# A nanobody against the helix and strand of RelE

The most distinctive residue of this site is an aspartate on a helix of the target, the addiction module toxin RelE from Sphingobacteriaceae. The starting nanobody's CDR3 gathers around it, while CDR2 meets the same helix and CDR1 lies along a neighboring strand. All structures and binding effects here are computed estimates that only experiments could confirm.

Target: MGFEVFFSSTFKRELKRIAKKHRQILKDINQLIDDLAEDPALGTDLGQNVYKIRLAISGTSKGKSGGARVITYIRFTNESVVLAEIYLKNEHDTVDVDTVINRLKNEGLL

Starting nanobody: QVKLEESGGGLVQAGGSLRLSCAASERTDRAYVMAWFRQAPGAEREFVAVINWLDGRTYYADSVKGRFTISRDNAKVTVYLQMNNLKREDTAVYFCAVVRRGNLKTRESDYAYWGQGTQVTVSS

The two are predicted to dock like this:
Amino acid sequence: MGFEVFFSSTFKRELKRIAKKHRQILKDINQLIDDLAEDPALGTDLGQNVYKIRLAISGTSKGKSGGARVITYIRFTNESVVLAEIYLKNEHDTVDVDTVINRLKNEGLL
Amino acid sequence: QVKLEESGGGLVQAGGSLRLSCAASERTDRAYVMAWFRQAPGAEREFVAVINWLDGRTYYADSVKGRFTISRDNAKVTVYLQMNNLKREDTAVYFCAVVRRGNLKTRESDYAYWGQGTQVTVSS
Repeated sequence: MGFEVFFSSTFKRELKRIAKKHRQILKDINQLIDDLAEDPALGTDLGQNVYKIRLAISGTSKGKSGGARVITYIRFTNESVVLAEIYLKNEHDTVDVDTVINRLKNEGLL
Repeated sequence: QVKLEESGGGLVQAGGSLRLSCAASERTDRAYVMAWFRQAPGAEREFVAVINWLDGRTYYADSVKGRFTISRDNAKVTVYLQMNNLKREDTAVYFCAVVRRGNLKTRESDYAYWGQGTQVTVSS
């Protein structure tokens, strides 16, 4: 059974953009969905139930500047997790948790 | 609870074609792996084809590879099975199944929700 995984509209748009250059990211996201369904608290806790997960793209370049980052929000009471944002490490270094939360509220996902 | 509705079954001559549809009453903001299984009289339900609704990745049973094509509607949680060059051994009740996951699944026990089935009969 496990946690239910949702996509924000921001996540879907950015995933589509990244997948145009890095098609393999789709396989990595499919695996992440399965992993999150079993254990939603993956990655680094950023507070306010927001987490950051590091993904290697293509599996050939381990963990460094070529990777992607996925931002999640966990709703423990509903046993659900939202894939809120995705970006390439070289595009962004930081995440504003309040901005993530506000976007999710605006989408009705909070 | 996911409600699945299959359609498109019927009687067709060997060598003919048929297209099945499966609509899920579900949101487009979740991950789905959707599959077709079939069950001939007196047999166990067997895997036919599977698609990841998010990215369109597919996998087929050897017995149907090259003849059947699974596809998806990009706008709603719906999948199709195009069945070409049908043979008598394709006669079965075809079931749509879905699970909220990312990786492709081929075992009956992997699927959480099932349709009622649609009969496909291939005659000589």

Numbering is sequential along each chain rather than by an antibody scheme, which makes that aspartate target D34. Mutations are always in the binder. Each design is built on, and compared with, the best one so far, called the template.

## CDR3 between E4 and D34

Design 1 combines R27K, R100K and R101L. Binder R27 only grazes target F6 and L109, R100 forms a salt bridge with target E4, and R101 rests against target D34 and A37 while pairing with E38. The design scores above the start and becomes the template. K100 keeps the salt bridge and also lies against E4, L101 keeps only the D34 contact, and binder K27 has no lasting partner. Binder D29 also settles onto target F6. Closer packing may outweigh the lost E38 pairing, but no single mutation can take the credit.

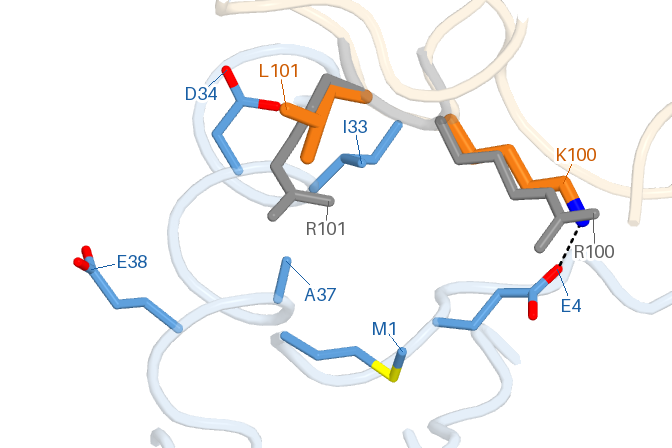
R101L and R100K near target E4, D34, A37 and E38, with old side chains in gray, new ones in orange and target residues in blue. Throughout, dashed lines are the polar contacts of just the one model drawn; the text counts only contacts that most of the models share.

Design 2 carries D55N, K100R and G102F. Binder D55 hydrogen-bonds to target R23 and N30 and leans on L26, K100 pairs with target E4, and the backbone of G102 hydrogen-bonds to target D34. It scores far below the template, with no reliable binding mode predicted. The start already accommodates R100, so suspicion falls on the other two mutations.

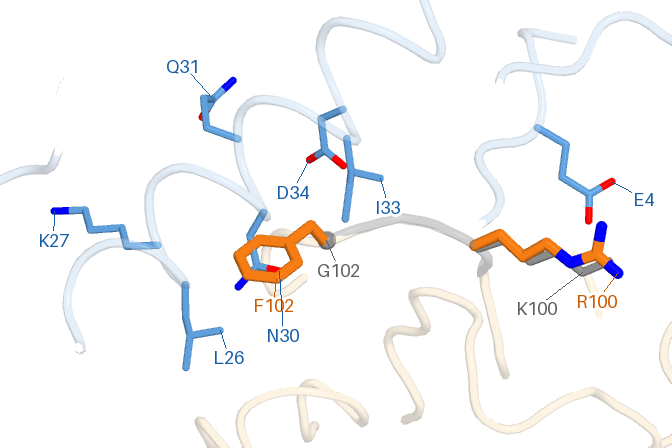
G102F and K100R laid onto the template's pose, near target E4, N30, I33 and D34.

Design 3 makes G102L alone, at the glycine whose backbone bonds to target D34. The result is far below the template, and the complex can no longer be modelled with confidence. Glycine has no side chain and allows unusual backbone angles, so leucine probably either crowds the helix or distorts the turn that presents this bond.

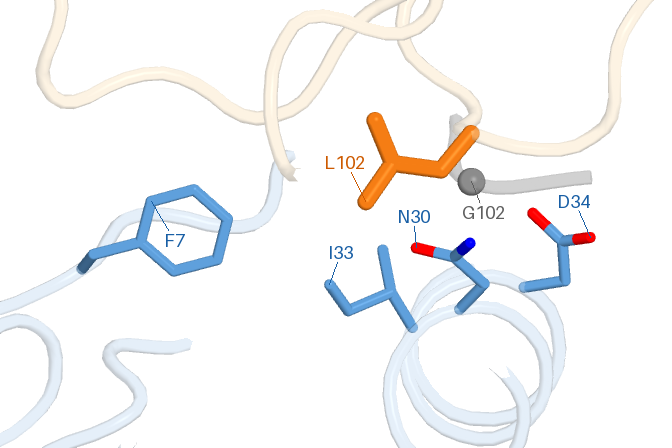
G102L beside target F7, N30, I33 and D34.

Next come R30K, N52K and G102W. Binder R30 lies across target E4 and F6 and forms a salt bridge with E4, N52 hydrogen-bonds to target N30, and G102 bonds to target D34. This design lands far below the template and lacks a dependable pose. If leucine is too much for position 102, tryptophan likely is too, which leaves the lysines unjudged.

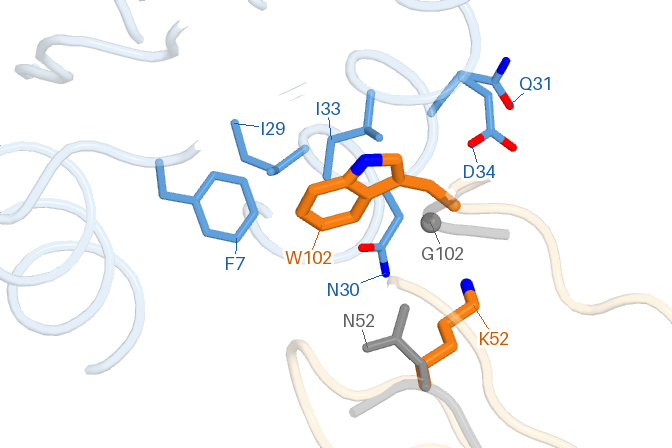
G102W and N52K overlaid on the template's pose, with target F7, N30, I33 and D34.

Design 5 pairs D55I with G102N, changing the CDR2 contact with target R23, L26 and N30 and the glycine at target D34. It scores far below the template, and its placement is uncertain. Isoleucine cannot make side-chain hydrogen bonds, and even a polar side chain may be too large at 102.

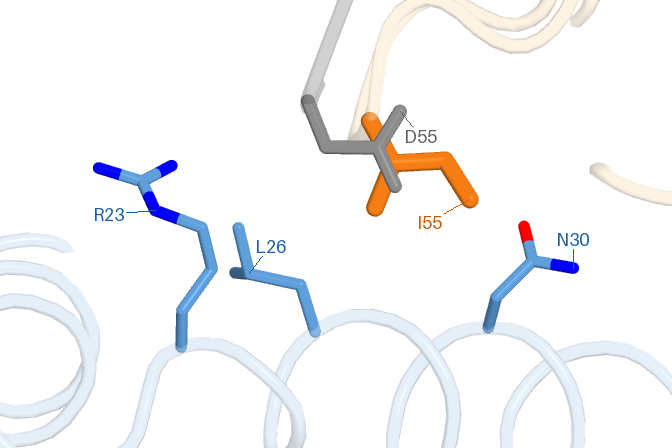
D55I next to target R23, L26 and N30.

K100Y and K105H replace the lysines that form salt bridges with target E4 and D34, respectively. Their score falls far below the template's, with no convincing complex. Tyrosine is neutral and histidine mostly so, and the likely cost is the loss of positive charge facing these acids.

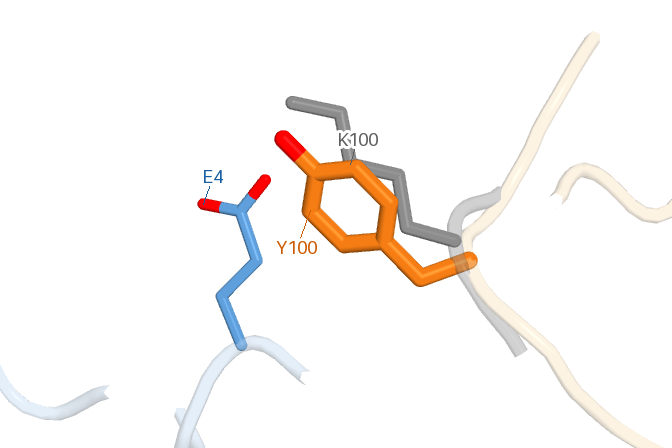
K100Y placed on the template's pose near target E4.

## CDR1 on the strand and CDR2 on the helix

Design 7 introduces T28K, D29N and A31L. Binder T28 brushes target K12, D29 rests on target F6 and bonds backbone to backbone with F7, and A31 sits against target F7 and I33. It scores far below the template. N29 keeps the backbone bond but loses F6, L31 keeps F7 but loses I33, and K28 merely skims F7. Binder R30 no longer lies against target E4, although L54 gains target L15. Leucine may be too bulky here, and a lysine near target K12 could add repulsion.

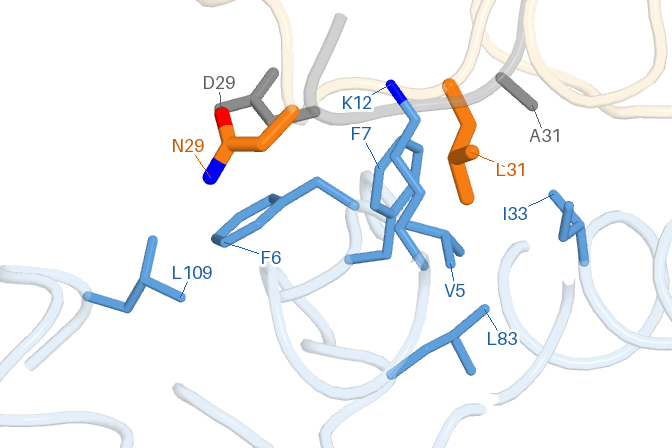
D29N and A31L among target V5, F6, F7, K12 and I33.

In CDR2, N52Y and L54N alter the hydrogen-bond partner of target N30 and the leucine touching target F7. This pair ends up far below the template, without a trustworthy pose. Tyrosine may not fit beside the helix, and asparagine is a poor substitute for leucine against an aromatic ring.

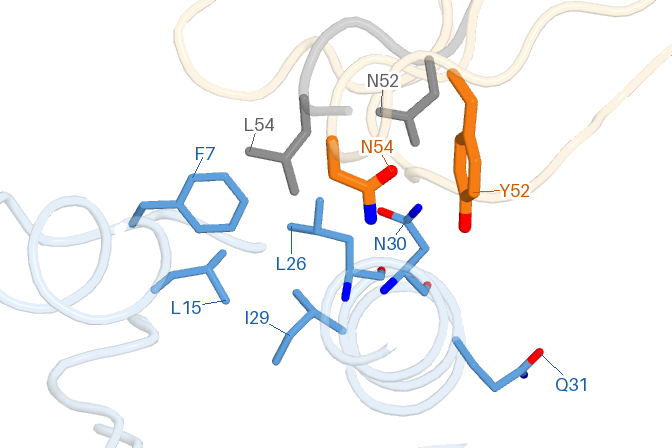
L54N and N52Y superimposed on the template's pose, near target F7, L15, L26 and N30.

Design 9 has R30L, K100N and L101H. Binder R30 and K100 both pair with target E4, R30 also covers target F6, and L101 touches target D34. The score is far below the template's, and the nanobody sits differently. L30 now meets target K16, while H101 and, faintly, N100 reach target F6. Binder D29 loses its hold on the strand and A31 leaves target I33. Binder L54 and R57 meet target N30, with R57 also pairing with D34. Removing both charges facing E4 plausibly lets the binder slide.

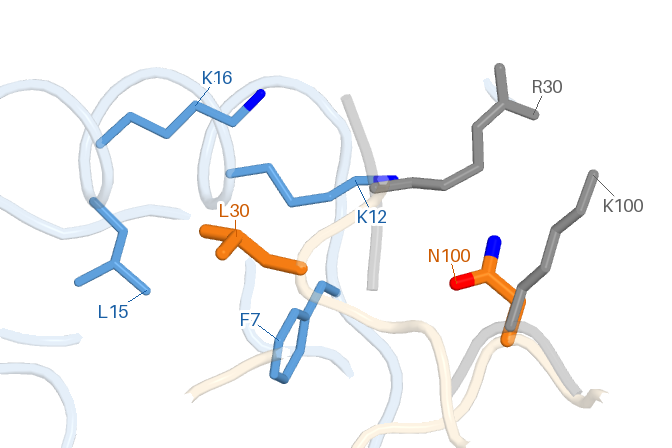
R30L and K100N with the old binder laid onto the new pose, near target F7, K12, L15 and K16.

## The loops along the helix

D55S and G102S put serines in place of the aspartate at target R23, L26 and N30 and the glycine at target D34. The design scores far below the template and cannot be placed reliably. Even serine may be too much at 102, though the shorter reach of S55 could also be responsible.

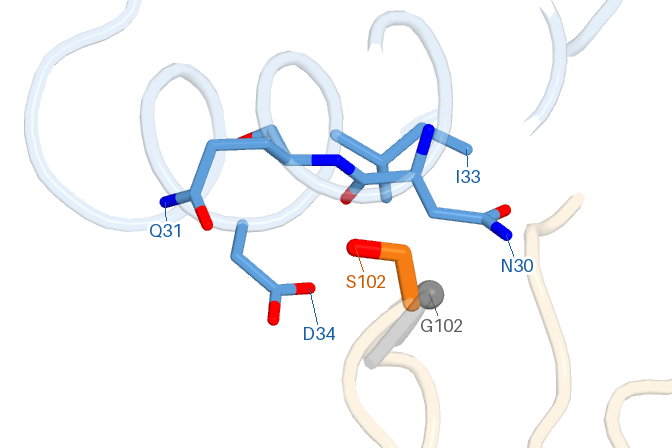
G102S laid onto the template's pose beside target N30, Q31, I33 and D34.

Design 11 brings together D29N, R30S and G102R. The original residues contact target F6 and F7, E4 and F6, and D34, respectively. It comes in far below the template, with no clear binding mode. Arginine might seem a natural partner for D34, but it probably lacks room at 102, and serine at 30 cannot form the E4 salt bridge.

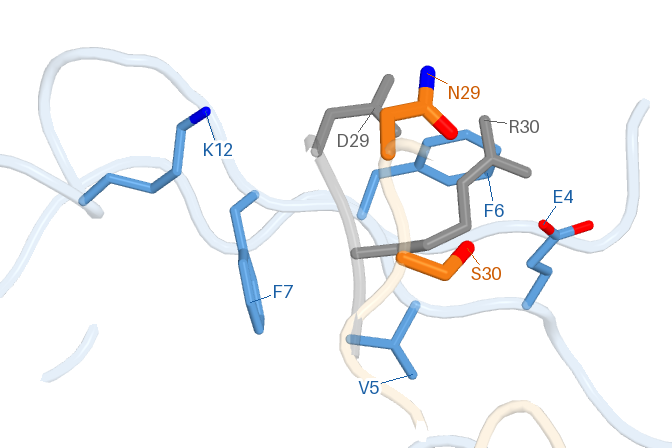
R30S and D29N on the template's pose, alongside target E4, V5, F6, F7 and K12.

With R30W, L54H and G102N, the affected contacts are to target E4 and F6, to F7, and to D34. The outcome is far below the template, and no pose is predicted with confidence. Lost charge at 30, added polarity at 54 and a side chain at 102 could each contribute.

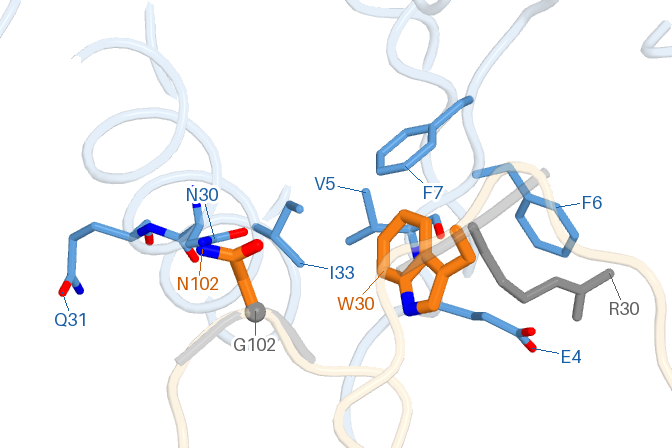
R30W and G102N overlaid on the template's pose, near target E4, F6, N30 and I33.

Design 13 is the single mutation L101N, at the leucine resting on target D34. It scores far below the template. N101 hydrogen-bonds to D34 and binder L54 gains target L15, but binder K105 loses its salt bridge to D34. The asparagine may compete with the lysine for the carboxylate, so a new hydrogen bond need not be a net gain.

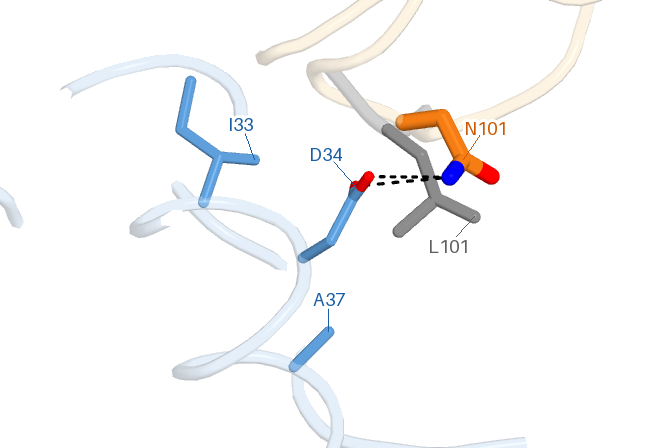
L101N beside target I33, D34 and A37.

Design 14 makes R57S, at a CDR2 arginine with no persistent target contact. It scores above the template and takes its place. S57 has no partner either, but binder L54 now reaches target L15 and I29, while binder D29 slips off target F6. The effect looks indirect: losing a long, charged side chain may let CDR2 settle closer, though the contacts do not establish the cause.

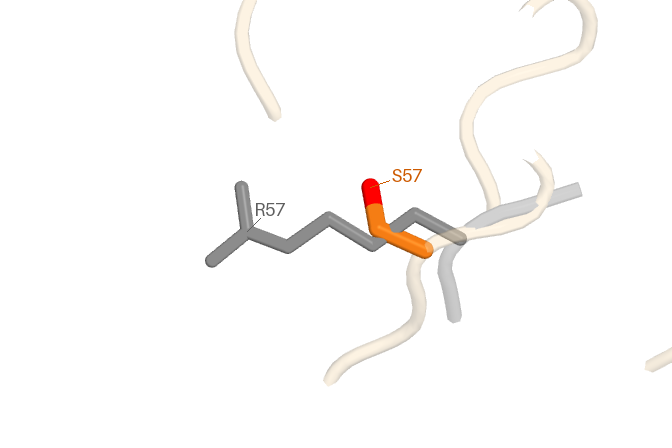
R57S, with no target residue close enough to be drawn.

G102L and N103E change adjacent CDR3 residues. G102 bonds to target D34, while N103 hydrogen-bonds to target Q31 and holds D34 through both side chain and backbone. This design scores far below the template, with no credible pose. G102L already has that effect alone in an earlier template, and a glutamate beside D34 would probably add repulsion.

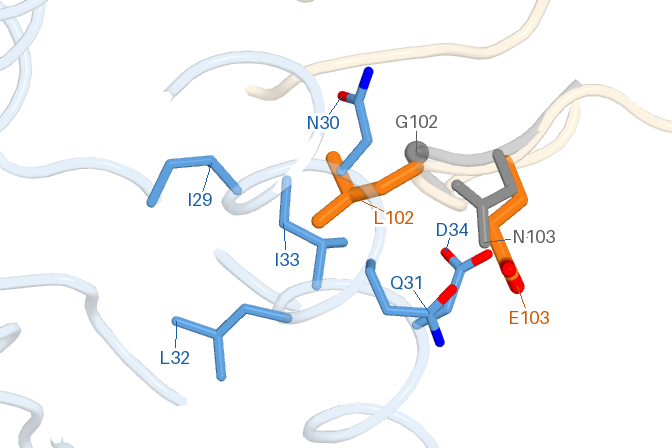
G102L and N103E placed on the template's pose, against target N30, Q31, I33 and D34.

Design 16 carries T28L and N103L. Binder T28 now has a backbone hydrogen bond with target K12, and N103 bonds to target Q31 and D34. The score drops far below the template's. The nanobody moves, and neither leucine finds a stable contact. Binder D55 loses its bond to target R23, and K100 no longer lies against target E4. Leucine cannot reproduce the side-chain bonds of N103, a likely cause, although T28L may contribute.

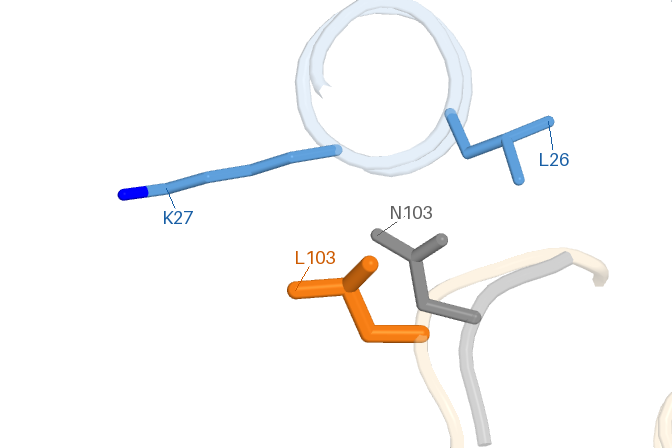
N103L with the old binder laid onto the new pose, near target L26 and K27.

Design 17 combines A31S and N52A. In this template, binder A31 only lightly touches target F7 and I33, and N52 hydrogen-bonds to target N30. It scores above the template and is carried forward. S31 sits against F7, while A52 gives up the hydrogen bond and just grazes N30. Binder L54 and N103 both close in on N30. A smaller residue at 52 may make room for them, but the two mutations are not tested separately.

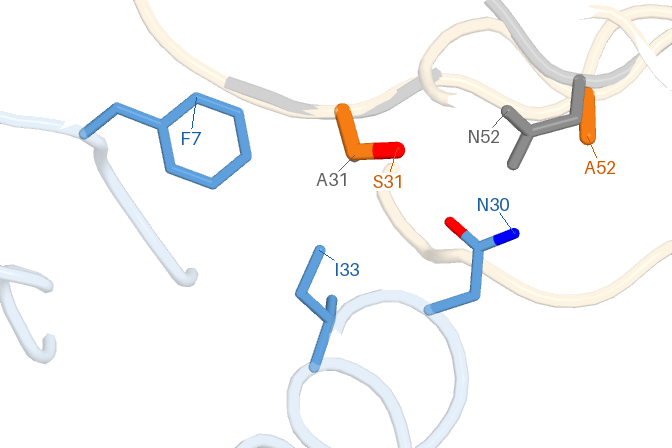
A31S and N52A near target F7, N30 and I33.

D55Q comes with A112G. Binder D55 contacts target R23, L26 and N30 and by now also forms a salt bridge with target K27, whereas A112 has no regular partner. The design scores far below the template, and its pose is unresolved. Glutamine is longer and lacks the charge that suits K27, though glycine at 112 could also loosen CDR3.

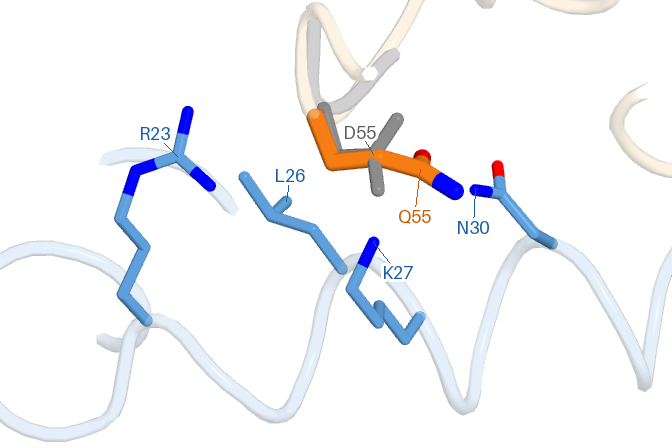
D55Q superimposed on the template's pose, with target R23, L26, K27 and N30.

Design 19 has D29G, L101F and G102L. Binder D29 again contacts target F6 as well as F7, and L101 and G102 both meet target D34. It finishes far below the template, with no dependable complex. G102L could account for this by itself, so little can be inferred about the others.

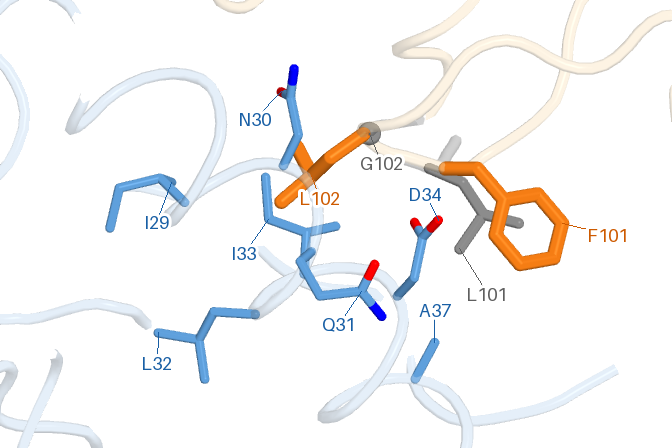
G102L and L101F laid onto the template's pose, near target N30, I33, D34 and A37.

## The whole interface

The best design is design 17, carrying R27K, A31S, N52A, R57S, R100K and R101L. It scores far above the start, and its predicted interface is confident.

Final nanobody: QVKLEESGGGLVQAGGSLRLSCAASEKTDRSYVMAWFRQAPGAEREFVAVIAWLDGSTYYADSVKGRFTISRDNAKVTVYLQMNNLKREDTAVYFCAVVKLGNLKTRESDYAYWGQGTQVTVSS

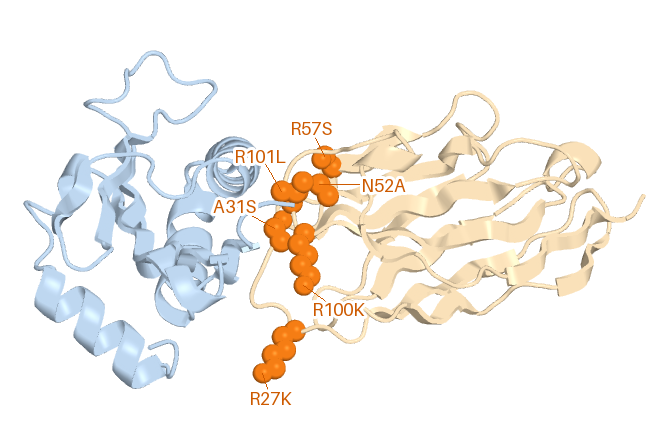
The final complex, with the target in pale blue, the binder in pale orange and side chains that differ from the start as orange spheres.

At target D34, the predictions favor glycine at binder position 102, asparagine at 103 to bond with Q31 and D34, and a positive K105. Leucine suits 101 better than asparagine does. Every design that replaces G102 loses a reliable pose, although only leucine is tested alone.

Along the strand, they favor positive residues at binder 30 and 100 facing target E4, the backbone bond from D29 to target F7, and a small residue at 31. In CDR2, they favor a hydrophobic L54 against target F7, L15, L26, I29 and N30, and a short, acidic D55 near target R23, K27 and N30. Small side chains do well at 52 and 57. Many of these preferences rest on combined mutations and remain tentative.

For predicted binding, the things to avoid are any side chain at 102, bulk at 31 or 52, loss of the charges facing target E4, K27 and D34, and new hydrogen bonds that come at the expense of a salt bridge.